Interviewer: What surface of the target does the binder cover?

Designer: Mostly strands and nearby loops on a DUF6911 family protein from Burkholderiaceae, where hydrophobic side chains mix with charged ones. Everything said here about structures and binding comes from computational prediction, not measurement.

Interviewer: The binder is a nanobody, and both chains are numbered sequentially.

Target: MNMILGGYVLNAEASRTQLHPVVNPDELKLKEYVEIFSSAEGVLAMKVDPEPDFGCVNLTMYSESGCYLLMMSDVIEDGSTNVRTLVDKDKEGGFVTFFGEPFPRRATTTNLNLIFNVFNEFLRGGAVSIDVMP

Starting binder: QVQLQESGGGLVQAGGSLRLSCAASGSGVRIIIMGWYRQAPGKEREQVAGILNNSVTSYADSVKGRFTISRDNDTVYLQMNSLKPEDTAVYYCAALAVDFGEDFGLTRYWGQGTQVTVSS

This is the structural model for those sequences.
Amino acid sequence: MNMILGGYVLNAEASRTQLHPVVNPDELKLKEYVEIFSSAEGVLAMKVDPEPDFGCVNLTMYSESGCYLLMMSDVIEDGSTNVRTLVDKDKEGGFVTFFGEPFPRRATTTNLNLIFNVFNEFLRGGAVSIDVMP
Amino acid sequence: QVQLQESGGGLVQAGGSLRLSCAASGSGVRIIIMGWYRQAPGKEREQVAGILNNSVTSYADSVKGRFTISRDNDTVYLQMNSLKPEDTAVYYCAALAVDFGEDFGLTRYWGQGTQVTVSS
């Protein structure tokens, strides 16, 4: 079972620069990739390879304008995919836009350290606590 | 891929209530947000309410306290209370799906709309 870190950065004309895929990154390499999104927009993702029959398969972050949306996808027993997100009950309601689509503000964060910690938890254990991503 | 079927629209007097529902069907994608938009004649389509998964809701200011969105799996509902003539519009169900494949794309699907008419 391998963990593959990848994604892309959006350029000024909305073209994509692919991140070089990293198989089983160490903590320092993960920190390096997460830090790209302190100033860049795009997607950072970690996936399990080969995909397991059940359980967590992918952790994906969308980055735009210093705001982050984090989704984890799970395969459940009937073969369908479930998605979990961050939830911040203390934030005000309303919407924020990610790539032209409105998302509830409470499902987003500006805390890049939180993003790193969640990716690191996923890297080390193949799952993330339901307390963090219900 | 995803088909959305609305129901529950109609004619109602001001102060009345209606309940819209929308069922999503299709395969191969994960619907993460369902919601309702509306479009009155001569106006742009506007978001009315959205729900992420089954719990995180958001509303337009013009409907807060009067409308309630809820969701059960791939069926979304909009309970509309204390209706006003300015709520008259075609109401559209919308679903946002995520493709966790190679491009991580977000795709929005639309229903065909249901007319809500509030008479004074």

What happens to this baseline with Ile33Ser and Leu106Tyr?

Designer: Computed binding goes down sharply. Originally, Ile33 in CDR1 and Leu106 in CDR3 both touch target Phe103, and Leu106 also reaches target Tyr62 and Glu101. The variant has no reliable pose, so lost hydrophobic contact and added bulk are only possible explanations.

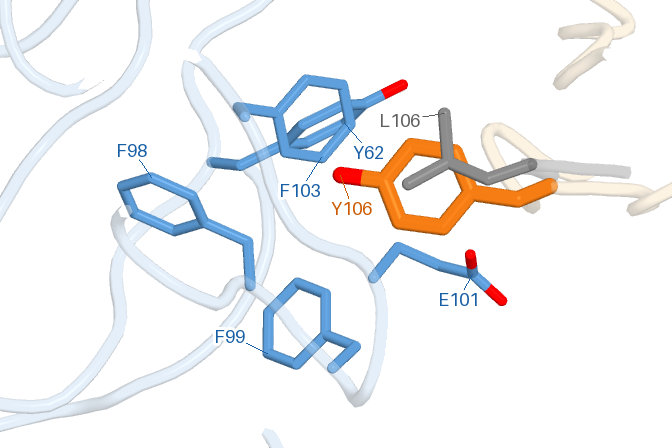
Leu106Tyr near target Tyr62, Glu101 and Phe103, with the old side chain gray, the new one orange and target residues blue. Here and below, any dashes link polar atoms that lie close in one sampled model; a bond that most other predictions lack is treated as absent in the text.

Interviewer: And Arg108His, in CDR3?

Designer: It is expected to reduce affinity. Arginine forms a salt bridge with target Glu101, whereas the shorter, mostly neutral histidine offers a hydrogen bond. The charge pairing probably matters, and Arg108 stays.

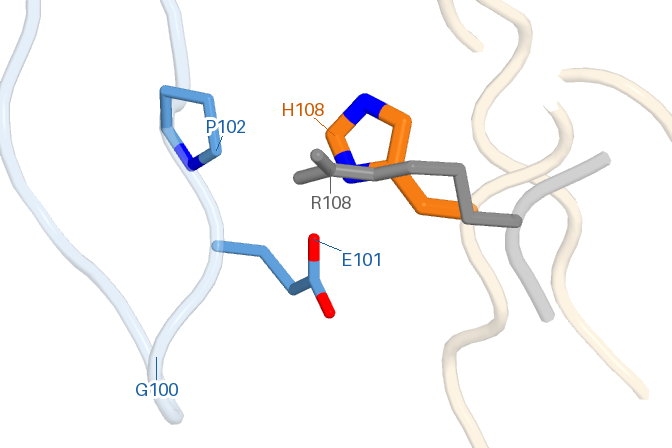
Arg108His beside target Gly100, Glu101 and Pro102.

Interviewer: What about Ile33Leu with Gly105Asp?

Designer: Computed binding goes up, and both mutations enter the baseline. Leu33 keeps the contact with target Phe103 and adds target Pro104. In CDR3, Asp105 forms a salt bridge with target Arg16, where glycine had no stable contact. Either could account for the gain.

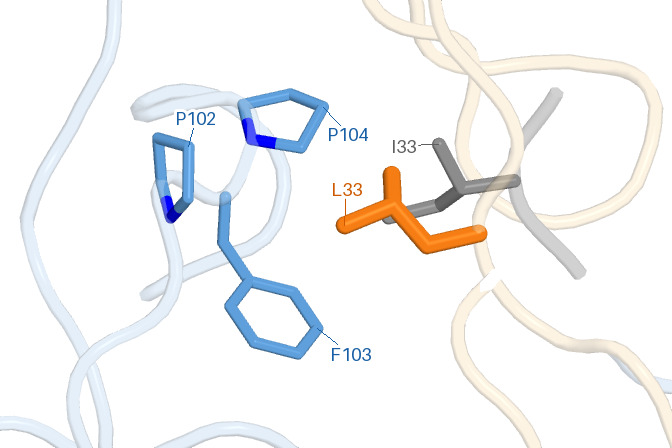
Ile33Leu beside target Pro102, Phe103 and Pro104.

Interviewer: How do Arg30Ile, Phe104Glu and Arg108Ile fare together?

Designer: They are expected to reduce affinity. In CDR1, Ile30 lacks arginine's hydrogen bond to target Thr81, while Ile108 cannot pair its side chain electrostatically with target Glu101. In CDR3, Glu104 gains a salt bridge to target Lys47 but gives up the ring's contacts with target Tyr8, Val43 and Ala45. The new charge pair apparently cannot offset these losses.

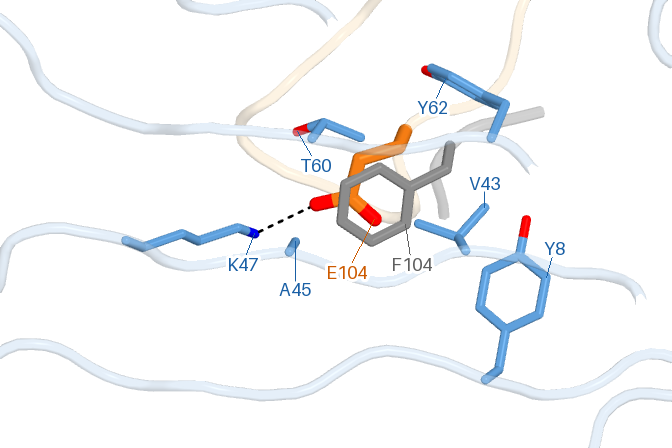
Phe104Glu among target Tyr8, Val43, Ala45, Lys47, Thr60 and Tyr62.

Interviewer: And Leu96Val with Asp105Phe, both in CDR3?

Designer: With this pair, computed binding goes up, making it the baseline. The smaller Val96 still touches target Glu101 but leaves target Phe103, and Phe105 has no lasting contact. Binder Asp103 takes over the salt bridge to target Arg16, which may compensate, though the contacts don't clearly explain the gain.

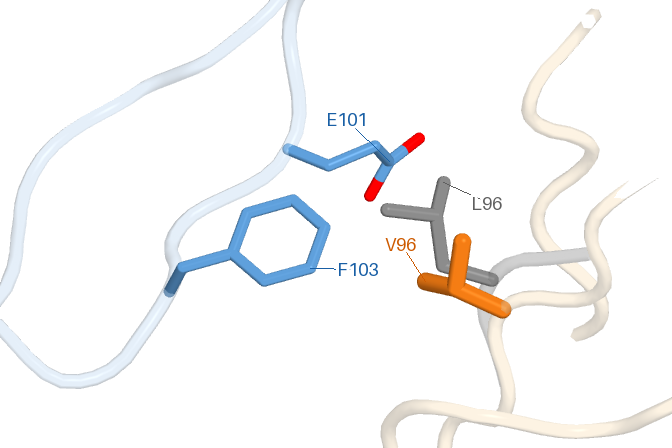
Leu96Val near target Glu101 and Phe103.

Interviewer: What does Phe104Tyr do?

Designer: Computed binding stays about level, so phenylalanine remains. Both rings lie against target Val43, Ala45, Thr60 and Tyr62, and the backbone hydrogen bond to that tyrosine persists. The extra hydroxyl seems to be tolerated without contributing.

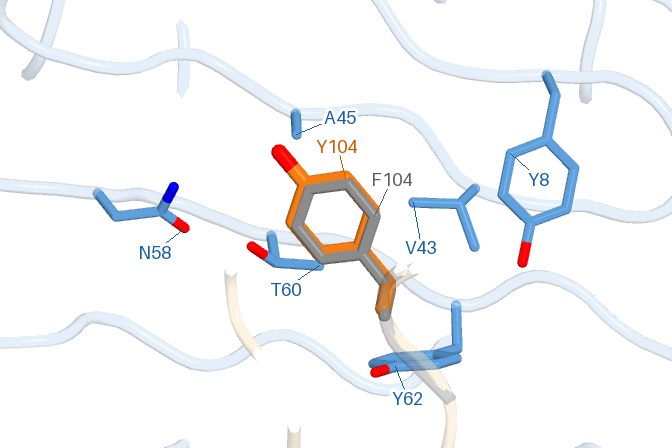
Phe104Tyr among target Tyr8, Val43, Ala45, Thr60 and Tyr62.

Interviewer: What about Ser58Trp, in CDR2?

Designer: That is expected to reduce affinity greatly. Serine hydrogen-bonds to the backbone of target Gly94 and touches target Phe95 and Pro104. Tryptophan loses that bond and reaches target Pro102, while the binder's framework residue Gln47 loses contact with target Phe95. The large, rigid ring probably pushes its neighbours out of place.

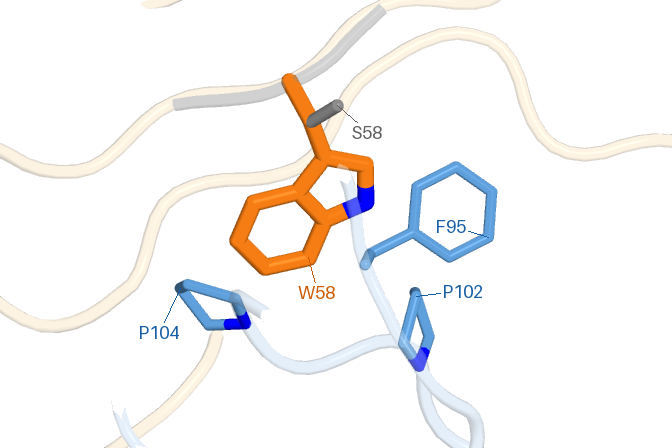
Ser58Trp near target Phe95, Pro102 and Pro104, with the old binder superimposed on the new pose.

Interviewer: And Ser58Met?

Designer: Little change in affinity is expected, and the baseline keeps serine. Methionine also loses the hydrogen bond, but settles against target Phe95, Pro102, Phe103 and Pro104. A flexible chain may fit where tryptophan cannot.

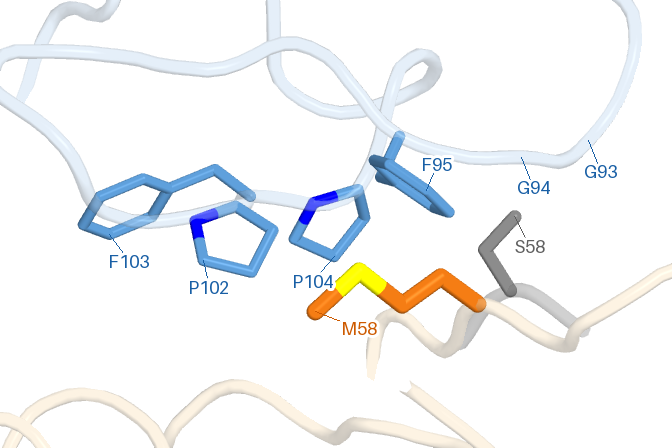
Ser58Met beside target Gly94, Phe95, Pro102, Phe103 and Pro104.

Interviewer: How does Gly101Arg with Phe105Asp turn out?

Designer: Computed binding goes up, and both are carried forward. Neither old CDR3 residue had a stable contact. Now Arg101 forms a salt bridge with target Glu51, and Asp105 takes target Arg16 back from binder Asp103. Since that second bridge only changes hands, the first is a plausible source of the gain, but it is not tested alone.

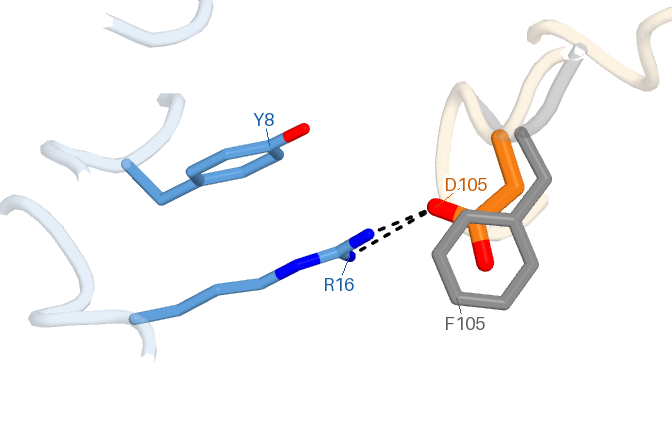
Phe105Asp near target Tyr8 and Arg16.

Interviewer: What happens with Ser58Gly?

Designer: It is expected to enhance affinity and joins the baseline. Glycine gives up serine's hydrogen bond and only grazes target Gly94, Phe95 and Pro104. However, binder Asn54 gains hydrogen bonds to target Thr85 and the backbone of target Pro134. Removing the side chain may let CDR2 settle differently, which fits the idea of limited room here.

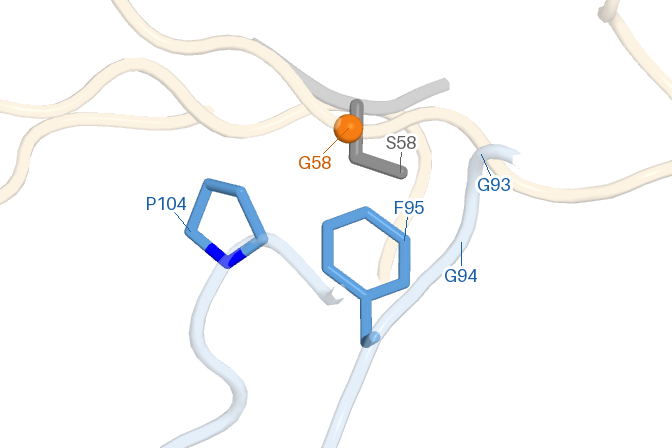
Ser58Gly beside target Gly93, Gly94, Phe95 and Pro104.

Interviewer: And Leu52Tyr with Val96Leu?

Designer: Computed binding goes down steeply. In CDR2, Tyr52 keeps leucine's contacts with target Phe103 and Pro104 and adds target Leu69, Met71, Thr85 and Ala107. Leu96 regains target Phe103. Yet binder Asn54 loses its hydrogen bonds, so the combined bulk may displace the loop. More contact need not mean a better fit.

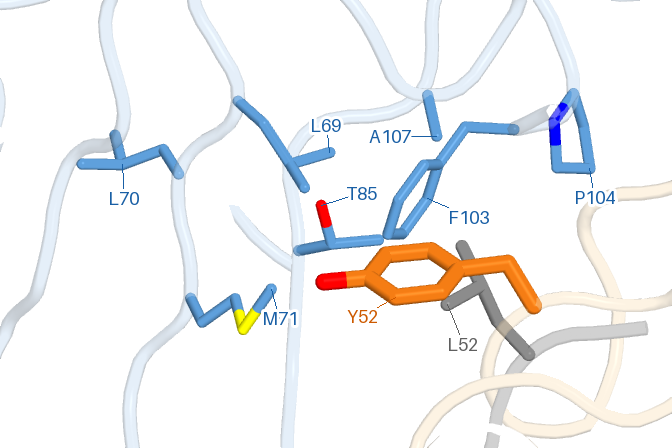
Leu52Tyr among target Leu69, Met71, Thr85, Phe103, Pro104 and Ala107.

Interviewer: What about Val29Asp, in CDR1?

Designer: Computed binding is essentially unchanged, and the mutation is not kept. Neither side chain makes steady contact with the target, so the added charge seems to have nothing to act on.

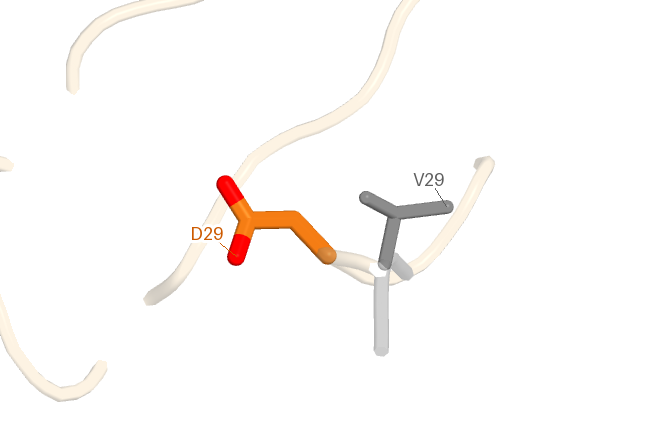
Val29Asp, with no target residue near enough to be shown.

Interviewer: How do Tyr59Lys and Phe104Met do?

Designer: Together they are expected to reduce affinity substantially. In CDR2, Lys59 makes a backbone hydrogen bond with target Gly93, which tyrosine only brushed. Met104 retains most of the ring's contacts but loses target Ala45, and binder Asn54 again loses its hydrogen bonds. Methionine may fill this patch less well than a flat ring, though either mutation could be responsible.

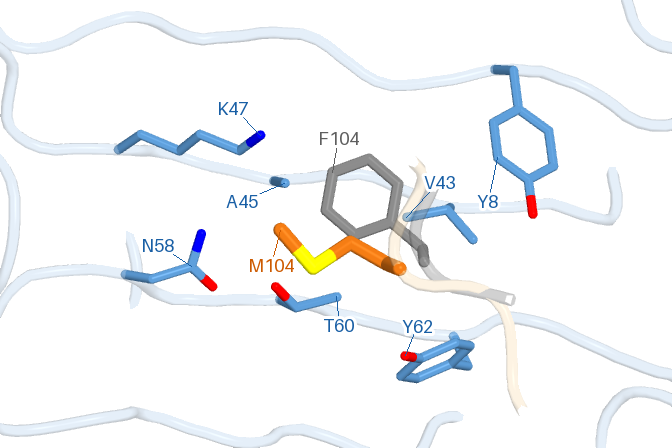
Phe104Met among target Val43, Ala45, Thr60 and Tyr62.

Interviewer: And Val29Asp combined with Asn53Lys and Leu106Pro?

Designer: Here computed binding goes up, and all three enter the baseline. Asp29 now touches target Ser80 and hydrogen-bonds to the backbone of target Thr81. In CDR2, Lys53 bonds to that same backbone, where asparagine bonded to that of target Val83. Pro106 trades target Tyr62, Glu101 and Phe103 for Phe99, and may stiffen CDR3. Because Val29Asp alone made no difference, any benefit from it presumably depends on its companions.

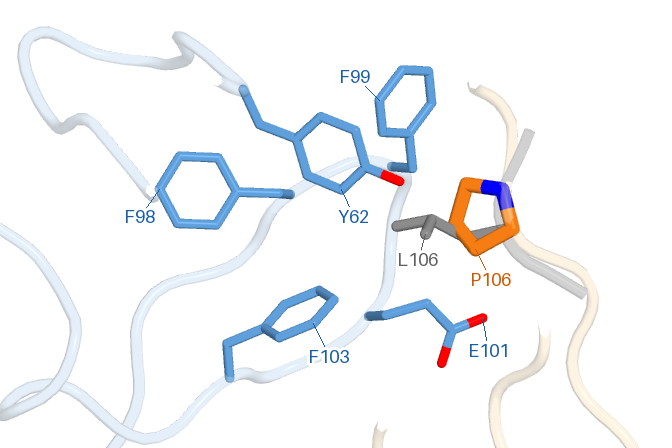
Leu106Pro near target Tyr62, Phe99, Glu101 and Phe103.

Interviewer: What do Lys53Gly, Tyr59His and Arg108Tyr do?

Designer: The combination is expected to reduce affinity. Gly53 loses the hydrogen bond to target Thr81, as does binder Asp29. His59 gains a backbone bond to target Gly93. Tyr108 bonds to the backbone of target Phe99 but forfeits the salt bridge with target Glu101. That echoes Arg108His, although the mutations cannot be separated here.

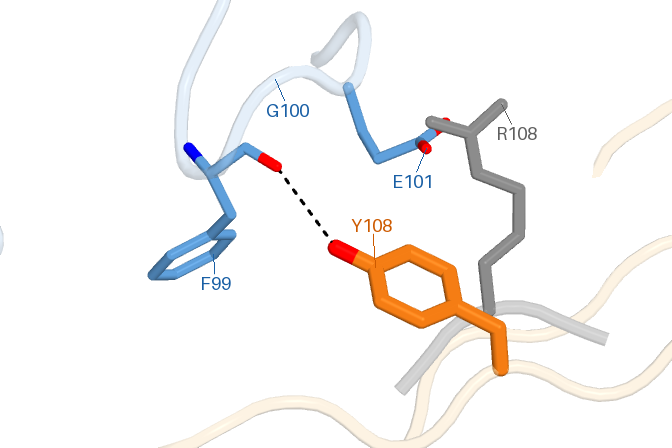
Arg108Tyr beside target Phe99, Gly100 and Glu101.

Interviewer: Which design is best overall?

Designer: The baseline carrying Val29Asp, Ile33Leu, Asn53Lys, Ser58Gly, Leu96Val, Gly101Arg, Gly105Asp and Leu106Pro. Its computed binding is far above that of the start, and its interface is predicted with confidence.

Final binder: QVQLQESGGGLVQAGGSLRLSCAASGSGDRIILMGWYRQAPGKEREQVAGILKNSVTGYADSVKGRFTISRDNDTVYLQMNSLKPEDTAVYYCAAVAVDFREDFDPTRYWGQGTQVTVSS

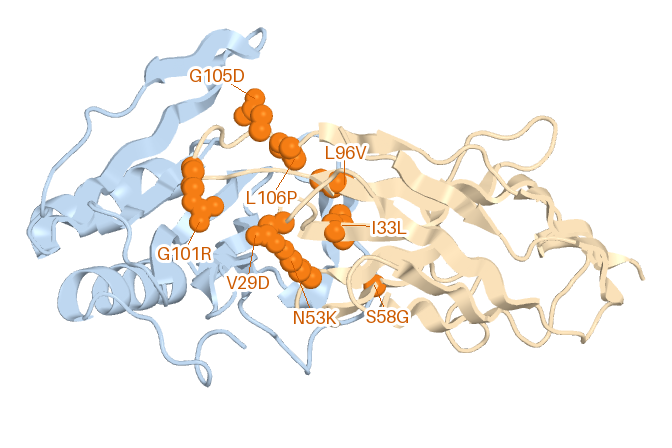
The whole final complex, with the target pale blue, the binder pale orange and side chains that differ from the start as orange spheres.

Interviewer: So what does this target want from a binder?

Designer: The predictions favor medium-sized hydrophobic side chains around target Phe103 and Pro104, supplied by binder Ile32, Leu33 and Leu52. They favor an aromatic ring at binder position 104, over target Val43, Ala45 and Thr60, with binder Phe100 covering target Tyr62 and Met71.

Around those patches, they favor complementary charges. Binder Arg108 with target Glu101 has the most direct support. Binder Arg101 with target Glu51 and binder Asp105 with target Arg16 are supported only in combinations. Polar residues at binder positions 29, 53 and 54 supply hydrogen bonds to target Thr81, Thr85 and Pro134, and glycine does best of the residues tried at binder position 58.

The things to avoid are a bulky ring at binder position 58 and the loss of Arg108. Less certainly, the predictions also disfavor enlarging binder positions 52 and 96 together, or giving up the ring at binder position 104.